The target was deoxyuridine 5'-triphosphate nucleotidohydrolase, the enzyme that hydrolyzes dUTP to dUMP. The site was a patch of strands and adjoining loops, with exposed hydrophobic side chains lying among charged ones.

Target sequence: MQVKFKKLNAAIGVTIPAPAYATPGAAGIDLAASIEGPLVVAPRDRAFVPTGLAVDIPDVNVVGLVFARSGLASKHGLTLANGVGVIDSDYKGEIICAVQNNSEVPYEIKPGDRIAQMVFMPCFQVNIAYTDELTPSDRAAGGFGSTGR

The starting design was a 93-residue minibinder: GPGNTVERTFAGRLRDFRALNAEIRDGDRVVARAYASAYRLDPDDPNRWRPSLVVKLADGEWADLSERLDEPIPVERFEAFADAFFELAARAL

Predicted starting complex, target first:
């Protein structure tokens, strides 16, 4: 499957790293901050950091999911305010990362810093129907670790 | 102190974020770096932005001066807030 990326900033692939899979086994591509100077995110605050990228997802059953980078989250408390960004197949706008600083220390984001990662995943758009009864299963009453309450 | 000067080093005007960075100098010596920012709280109201104000001292220690600007501001007031903060920080250092 091919996904087309539109570069909204001419610096992408020049001074700002272009998106790529870092290793042959990488599940996601790193998203870099497409900014012209440092941004500082104060403790418990947000920054809306552009990536300079928009995507053309060719299939309604494919979604782009934007995740925090594990190293930034675990070491610096730098996450995404929305948890996971959902890039719908018909969303053609710039991918903007809502970076949240959950730490007590300001965090500096420099141009080209990798601030998030994106994974393309299969998804289903379902027909919604309502029912008064669910299909019986051996676990019908066994949710939430029913044996270990 | 009274001899310190403020020199803007960067201004970022993004759709949902503003940044203003400055150096606080004693002559040629950088005493501190000041960072002002604001982010949009409400996409439907341009008058609701949250400002944030931090300083990095020459020794690398952060001072967070984002004290109690809990009330949102209009985006057009951000640069005036930032400049006032930079002058206050320059005077205090």
């Amino acid at each position: 499957m091919q996904v087309k990326f539109k570069k909204l900033n001419a610096a992408i692939g020049v001074t700002i790293p272009a998106p790529a899979y870092a290793t042959p086994g990488a599940a996601g591509i790193d998203l870099a901050a497409s900014i012209e100077g440092p941004l500082v995110v104060a403790p418990r605050d947000r920054a809306f950091v552009p990536t300079g990228l928009a995507v053309d997802i060719p299939d309604v059953n494919v979604v782009g999911l934007v995740f925090a980078r594990s190293g930034l989250a675990s070491k610096h408390g730098l996450t995404l305010a929305n948890g996971v960004g959902v890039i719908d197949s018909d969303y053609k706008g710039e991918i903007i990362c809502a970076v949240q600083n959950n730490s007590e220390v300001p965090y500096e984001i420099k141009p080209g810093d990798r601030i998030a990662q994106m994974v393309f995943m299969p998804c289903f758009q379902v027909n919604i129907a309502y029912t008064d009864e669910l299909t019986p299963s051996d676990r019908a009453a066994g949710g939430f670790g029913s044996t270990g309450r | 102190g009274p001899g310190n000067t403020v020199e803007r080093t960067f201004a970022g005007r993004l759709r949902d974020f503003r940044a203003l960075n400055a150096e606080i100098r004693d002559g040629d010596r950088v005493v501190a770096r000041a960072y002002a920012s604001a982010y949009r709280l409400d996409p439907d109201d341009p008058n609701r932005w949250r400002p944030s104000l931090v300083v990095k001292l020459a020794d690398g220690e952060w001072a967070d001066l984002s004290e109690r600007l809990d009330e949102p501001i209009p985006v057009e007031r951000f640069e005036a807030f930032a400049d006032a903060f930079f002058e206050l920080a320059a005077r205090a250092l």

All structures and binding effects described here were computed, and none was measured in a lab.

The binder met the target mainly with its four strands, setting side chains such as Phe10, Phe17, Tyr35 and Tyr39 against the stretch from target Glu36 to Pro50. Each trial altered the running best, initially the starting design, and was compared with it. Every change named below was in the binder.

Trial 1 was Tyr35→Arg, replacing a third-strand ring that rested on target Val40. Computed binding went down sharply, and the variant could not be placed reliably on the target. A flexible, charged arginine was probably a poor substitute for a broad ring over this hydrophobic valine.

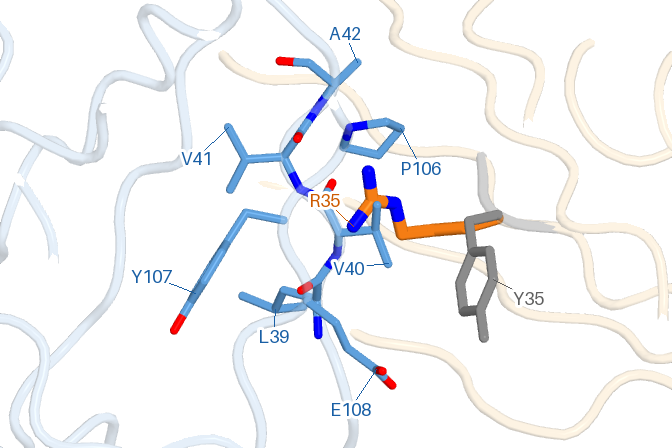
Tyr35→Arg laid onto the earlier design's pose near target Val40, Pro106 and Glu108, with the old side chain gray, the new one orange and target residues blue. These views use one predicted model apiece and draw its polar contacts as dashes; the text goes by what most predictions agree on, which may be fewer bonds.

Trial 2 combined Phe10→Met/Phe17→Asn/Ser52→Thr. On the first strand, Phe10 had covered target Glu36 and Gly37; on the second, Phe17 had lain against target Leu39 and Ala47; and on the fourth, Ser52 had hydrogen-bonded to target Asp45. The combination ranked far worse. Met10 kept only Gly37, Asn17 left Leu39 to touch Ala47 and Phe48, and Thr52 traded the hydrogen bond for contact with target Ala42. New polar links formed, from Asn17 to the Phe48 backbone and from binder Tyr35 and Lys56 to target Glu108. They apparently could not make up for the lost ring packing and Asp45 bond, though no single change could be blamed.

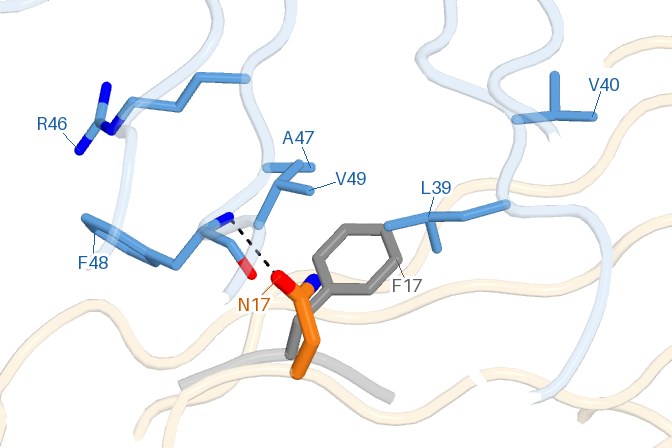
Phe17→Asn beside target Leu39, Ala47 and Phe48.

In trial 3, Thr9→Arg altered a first-strand residue with no lasting contact with the target. It was predicted to diminish binding greatly, and no dependable binding pose emerged. The contacts offered no explanation, although losing a β-branched, strand-favoring residue may have unsettled the sheet.

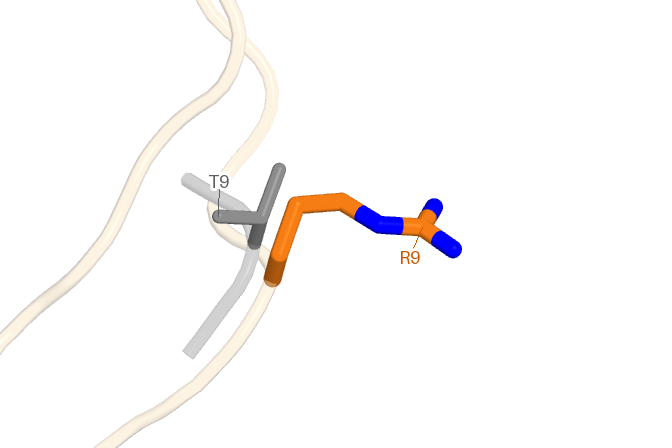
Thr9→Arg, with no target residue close enough to be drawn.

Trial 4 made two loop changes, Pro43→Asp/Leu69→Gly, at positions that did not steadily touch the target. The pair ranked better and became the running best. Neither new residue reached the target, but the interface shifted. Binder Leu14 picked up target Phe48 and Ile96, and binder Lys56 formed a salt bridge with target Glu108. Meanwhile, binder Asp16 lost Phe48, and binder Tyr39 and Ser52 lost target Asp45. Altered loop flexibility may have let the binder seat differently, but the roles of the two changes could not be separated.

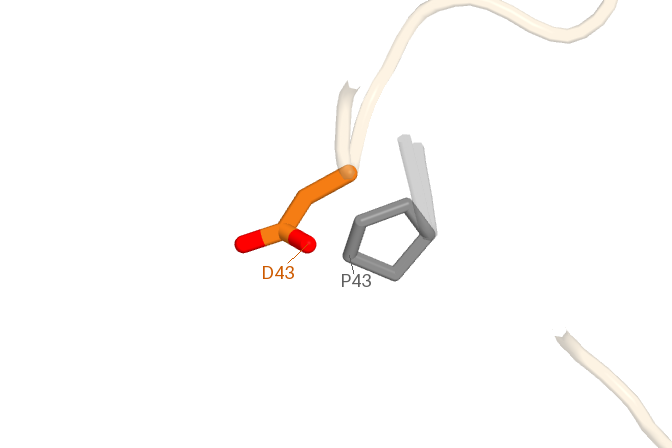
Pro43→Asp in the binder, with no target residue near enough to appear.

Trial 5 paired Asn4→Leu/Phe17→Tyr. Asn4 sat in a loop clear of the target, while Phe17 now lay against target Leu39, Ala47 and Phe48. Computed binding was essentially unchanged, and the pair was not kept. Leu4 made no steady contact, and Tyr17 kept the same partners as the phenylalanine, suggesting that this spot had room for a hydroxyl on the ring.

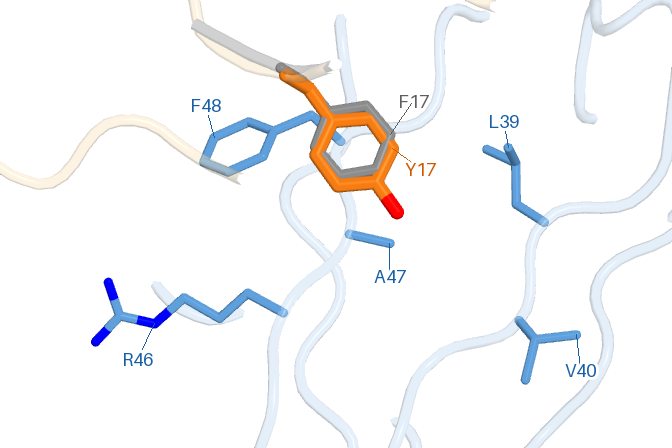
Phe17→Tyr beside target Leu39, Ala47 and Phe48.

Trial 6, Glu67→Arg, reversed the charge of a loop residue that had no regular partner on the target. The variant ranked about level with the running best, which stayed in place. The arginine found no partner either, so the charge here seemed to matter little.

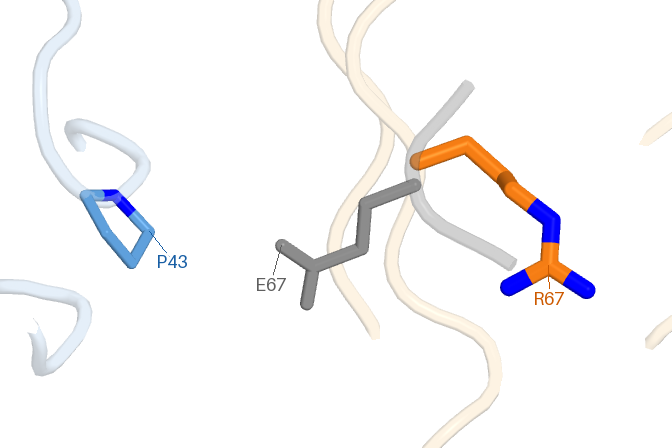
Glu67→Arg near target Pro43.

Trial 7 brought together Phe10→Tyr/Phe17→Tyr/Arg48→Pro. The two phenylalanines had covered target Glu36 and Gly37, and target Leu39, Ala47 and Phe48, respectively, while binder Arg48 was a loop residue off the interface. This set was computed to be strongly unfavorable. Tyr10 kept both partners, Tyr17 lost Phe48, and Pro48 stayed off the target. Elsewhere, binder Leu14 lost target Ile96 and binder Tyr39 regained target Asp45. These modest shifts hardly explained so large a drop. Since Tyr17 had been tolerated in trial 5, the likelier culprits were the hydroxyl at position 10 or a backbone constraint from the proline.

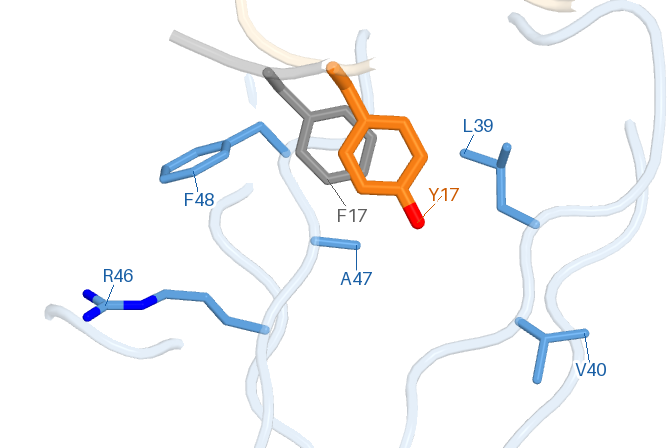
Phe17→Tyr with target Leu39, Arg46, Ala47 and Phe48.

In trial 8, Leu53→Gly removed a fourth-strand side chain that had no steady contact with the target. Computed binding went up, and the change was carried forward. Gly53 made no contact itself, but its neighbor Ser52 recovered the hydrogen bond to target Asp45. Binder Tyr39 also returned to Asp45, and binder Asp16 to target Phe48, while binder Leu14 and Phe17 let go of Phe48 and Leu14 left target Ile96. Perhaps the strand settled differently without the leucine. However, this largely reversed the shifts of trial 4, which had also ranked better, so contacts alone did not account for both gains.

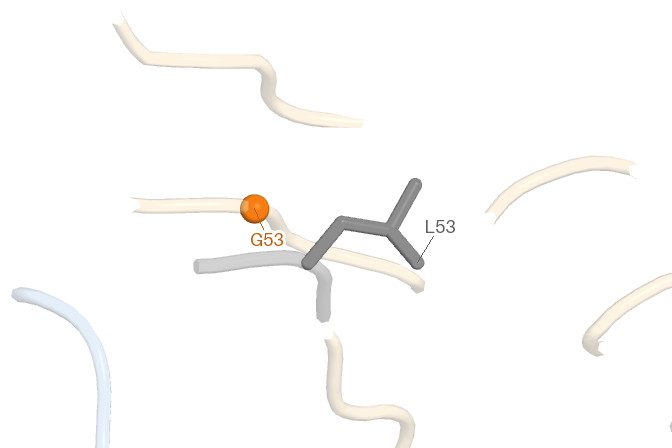
Leu53→Gly, with no target residue within drawing range.

Trial 9 was Arg68→Tyr, at a loop position whose positive charge sat close to that of target Arg44. It was predicted to leave binding about the same and was not adopted. Tyr68 settled against target Ala42 and Pro43, binder Leu14 reached target Leu39, and binder Arg50 formed a salt bridge with target Asp45. Removing an apparent repulsion and adding contacts thus brought no clear benefit, possibly because water already screened the two arginines.

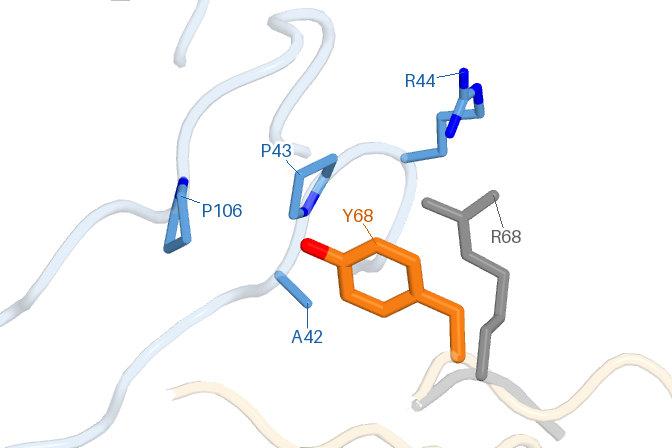
Arg68→Tyr beside target Ala42, Pro43 and Arg44.

Trial 10, Phe17→Pro, replaced the second-strand ring then touching target Leu39, Arg46 and Ala47. The result ranked much lower. Pro17 retained only Leu39, and binder Leu14 lost target Pro50. New contacts with target Val40, from binder Ser37 and Val54, did not rescue the design. Proline covers less surface than phenylalanine and lacks the backbone NH used in strand pairing, so both the interface and the sheet probably suffered.

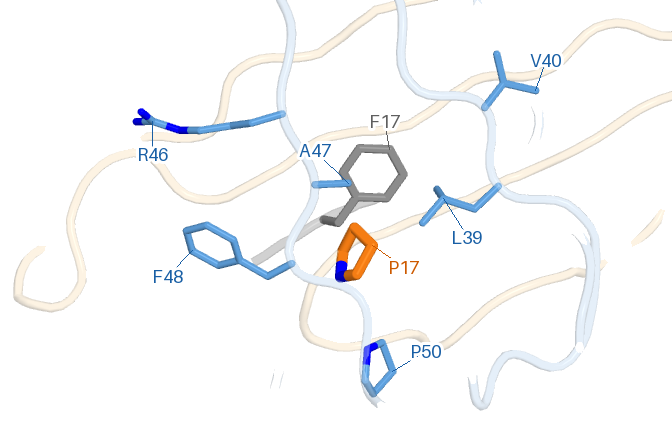
Phe17→Pro near target Leu39, Arg46 and Ala47.

Trial 11 introduced Phe10→Val/Tyr39→Arg/Ser52→Lys. Phe10 had covered target Glu36 and Gly37, third-strand Tyr39 had leaned on target Asp45 and Arg46, and Ser52 had hydrogen-bonded to Asp45. Computed binding went down steeply. Arg39 and Lys52 both formed salt bridges with Asp45, but Arg39 also brought its positive charge up against target Arg46, and Val10 reached only Gly37. One plausible reading was that exposed salt bridges beside a like charge could not repay the loss of two aromatic rings.

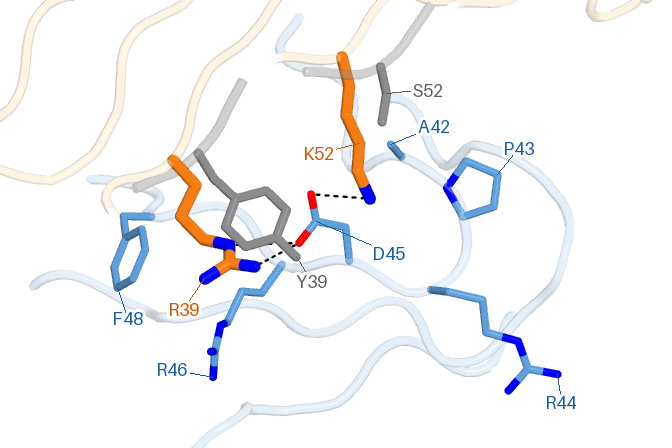
Tyr39→Arg/Ser52→Lys around target Arg44, Asp45, Arg46 and Phe48.

Trial 12 was Phe10→Ser/Tyr39→Asp/Trp62→Phe. Phe10 had rested on target Glu36 and Gly37, Tyr39 on target Asp45 and Arg46, and the loop residue Trp62 on target Val40 and Pro106. The variant ranked far lower, with no trustworthy model of the complex. All three side chains had shrunk, presumably stripping packing from several parts of the site at once, and Asp39 may also have been repelled by target Asp45.

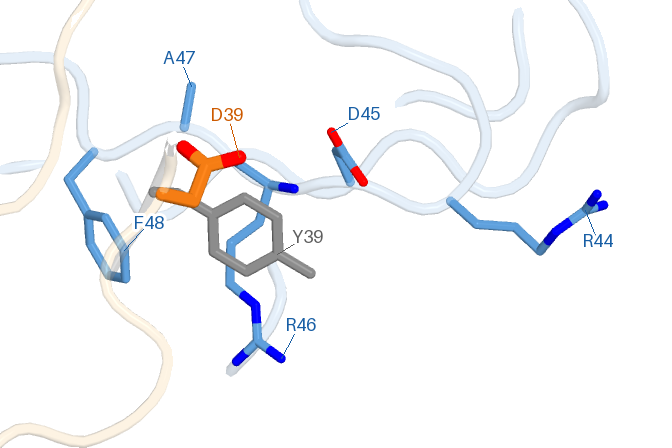
Tyr39→Asp laid onto the earlier design's pose near target Asp45, Arg46 and Phe48.

Trial 13 combined Gly12→Leu/Phe17→Tyr/Asp59→Ser. Neither first-strand Gly12 nor the loop residue Asp59 had held a contact with the target, whereas Phe17 touched target Leu39, Arg46 and Ala47. Together the changes were predicted to boost binding, and this variant became the running best. Leu12 now lay against target Leu39, Tyr17 covered Leu39, Ala47 and Phe48, and Ser59 stayed off the target. Binder Leu14 and Val54 gained target Phe48 and Val40, respectively. Given the neutral result with Tyr17 in trial 5, the new hydrophobic contact from Leu12 was an appealing explanation, but it was never tested alone.

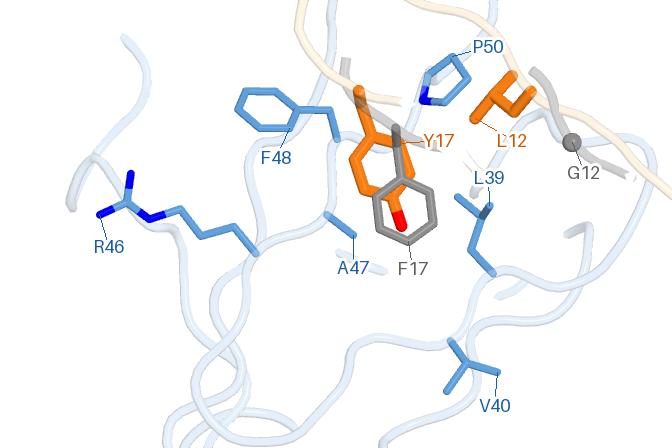
Gly12→Leu/Phe17→Tyr against target Leu39, Ala47 and Phe48.

Trial 14 made two third-strand changes, Ser37→Trp/Tyr39→Asp. Ser37 had only grazed target Val40, while Tyr39 had spanned target Asp45, Arg46 and Phe48. The pair was computed to be highly unfavorable, and its position on the target was left uncertain. The tryptophan may have been too bulky for the space, and the aspartate, as in trial 12, removed a ring while adding negative charge near Asp45.

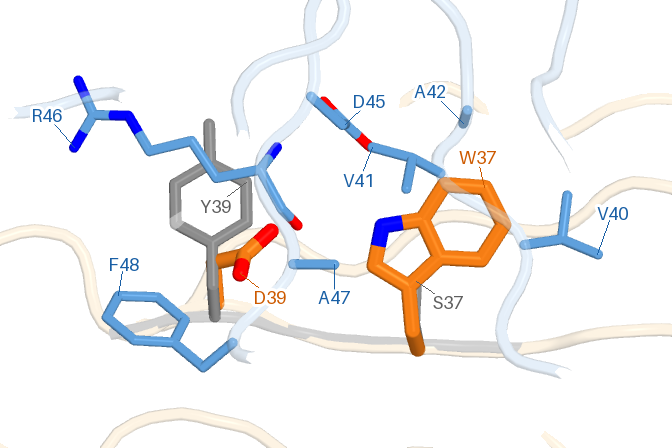
Ser37→Trp/Tyr39→Asp laid onto the earlier design's pose near target Val40, Asp45, Arg46 and Phe48.

Trial 15 was Phe10→His/Trp62→Ile, replacing the rings that covered target Glu36 and Gly37, and target Val40 and Pro106, respectively. It ranked much worse than the running best. His10 held on to Gly37 alone, and Ile62 to Pro106 alone. The smaller side chains apparently could not span the same surface, though their separate costs were unknown.

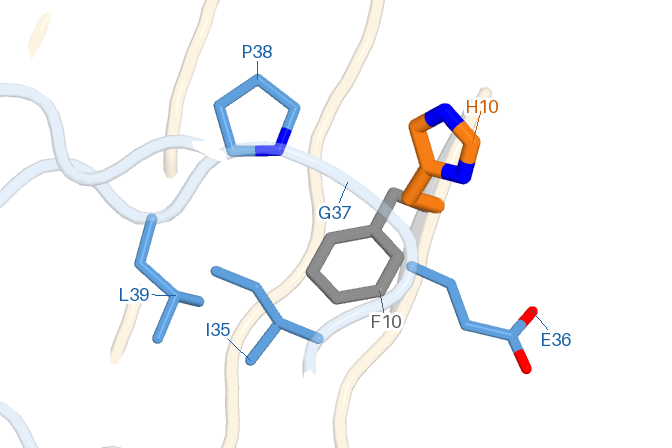
Phe10→His beside target Glu36, Gly37 and Pro38.

The best design overall came from trial 13 and carried Gly12→Leu/Phe17→Tyr/Pro43→Asp/Leu53→Gly/Asp59→Ser/Leu69→Gly. It ranked far higher than the starting design, and its interface was predicted with confidence.

Its sequence was: GPGNTVERTFALRLRDYRALNAEIRDGDRVVARAYASAYRLDDDDPNRWRPSGVVKLASGEWADLSERGDEPIPVERFEAFADAFFELAARAL

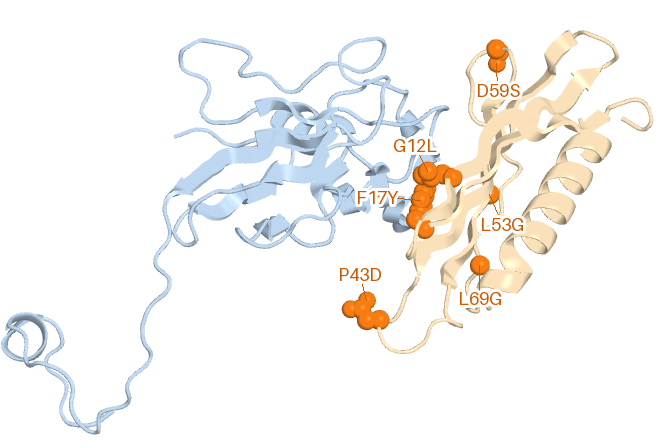
The whole final complex, with the target pale blue, the binder pale orange and the side chains that differ from the start shown as orange spheres.

For this target, the predictions favored broad aromatic and hydrophobic coverage. That meant Phe or Tyr at binder position 17 over target Leu39 and Ala47, with binder Leu12 and Leu14 extending the patch across Leu39 and Phe48. It also meant binder Tyr35, Val54 and Trp62 around target Val40, the latter two reaching target Pro106. Binder Phe10 over target Glu36 and Gly37, and binder Tyr39 over target Asp45, Arg46 and Phe48, looked worth keeping too: every variant replacing either ranked far worse, although always alongside other changes.

Polar contacts completed the best model. Binder Asn21 bonded to the backbone of target Pro38, binder Ser52 and Arg68 engaged target Asp45, and binder Lys56 paired with target Glu108. The predictions argued against trading interface rings for smaller or charged side chains, even where salt bridges resulted, and against proline at binder position 17. They also favored care with positions off the interface, since Thr9→Arg sharply lowered computed binding while Leu53→Gly raised it.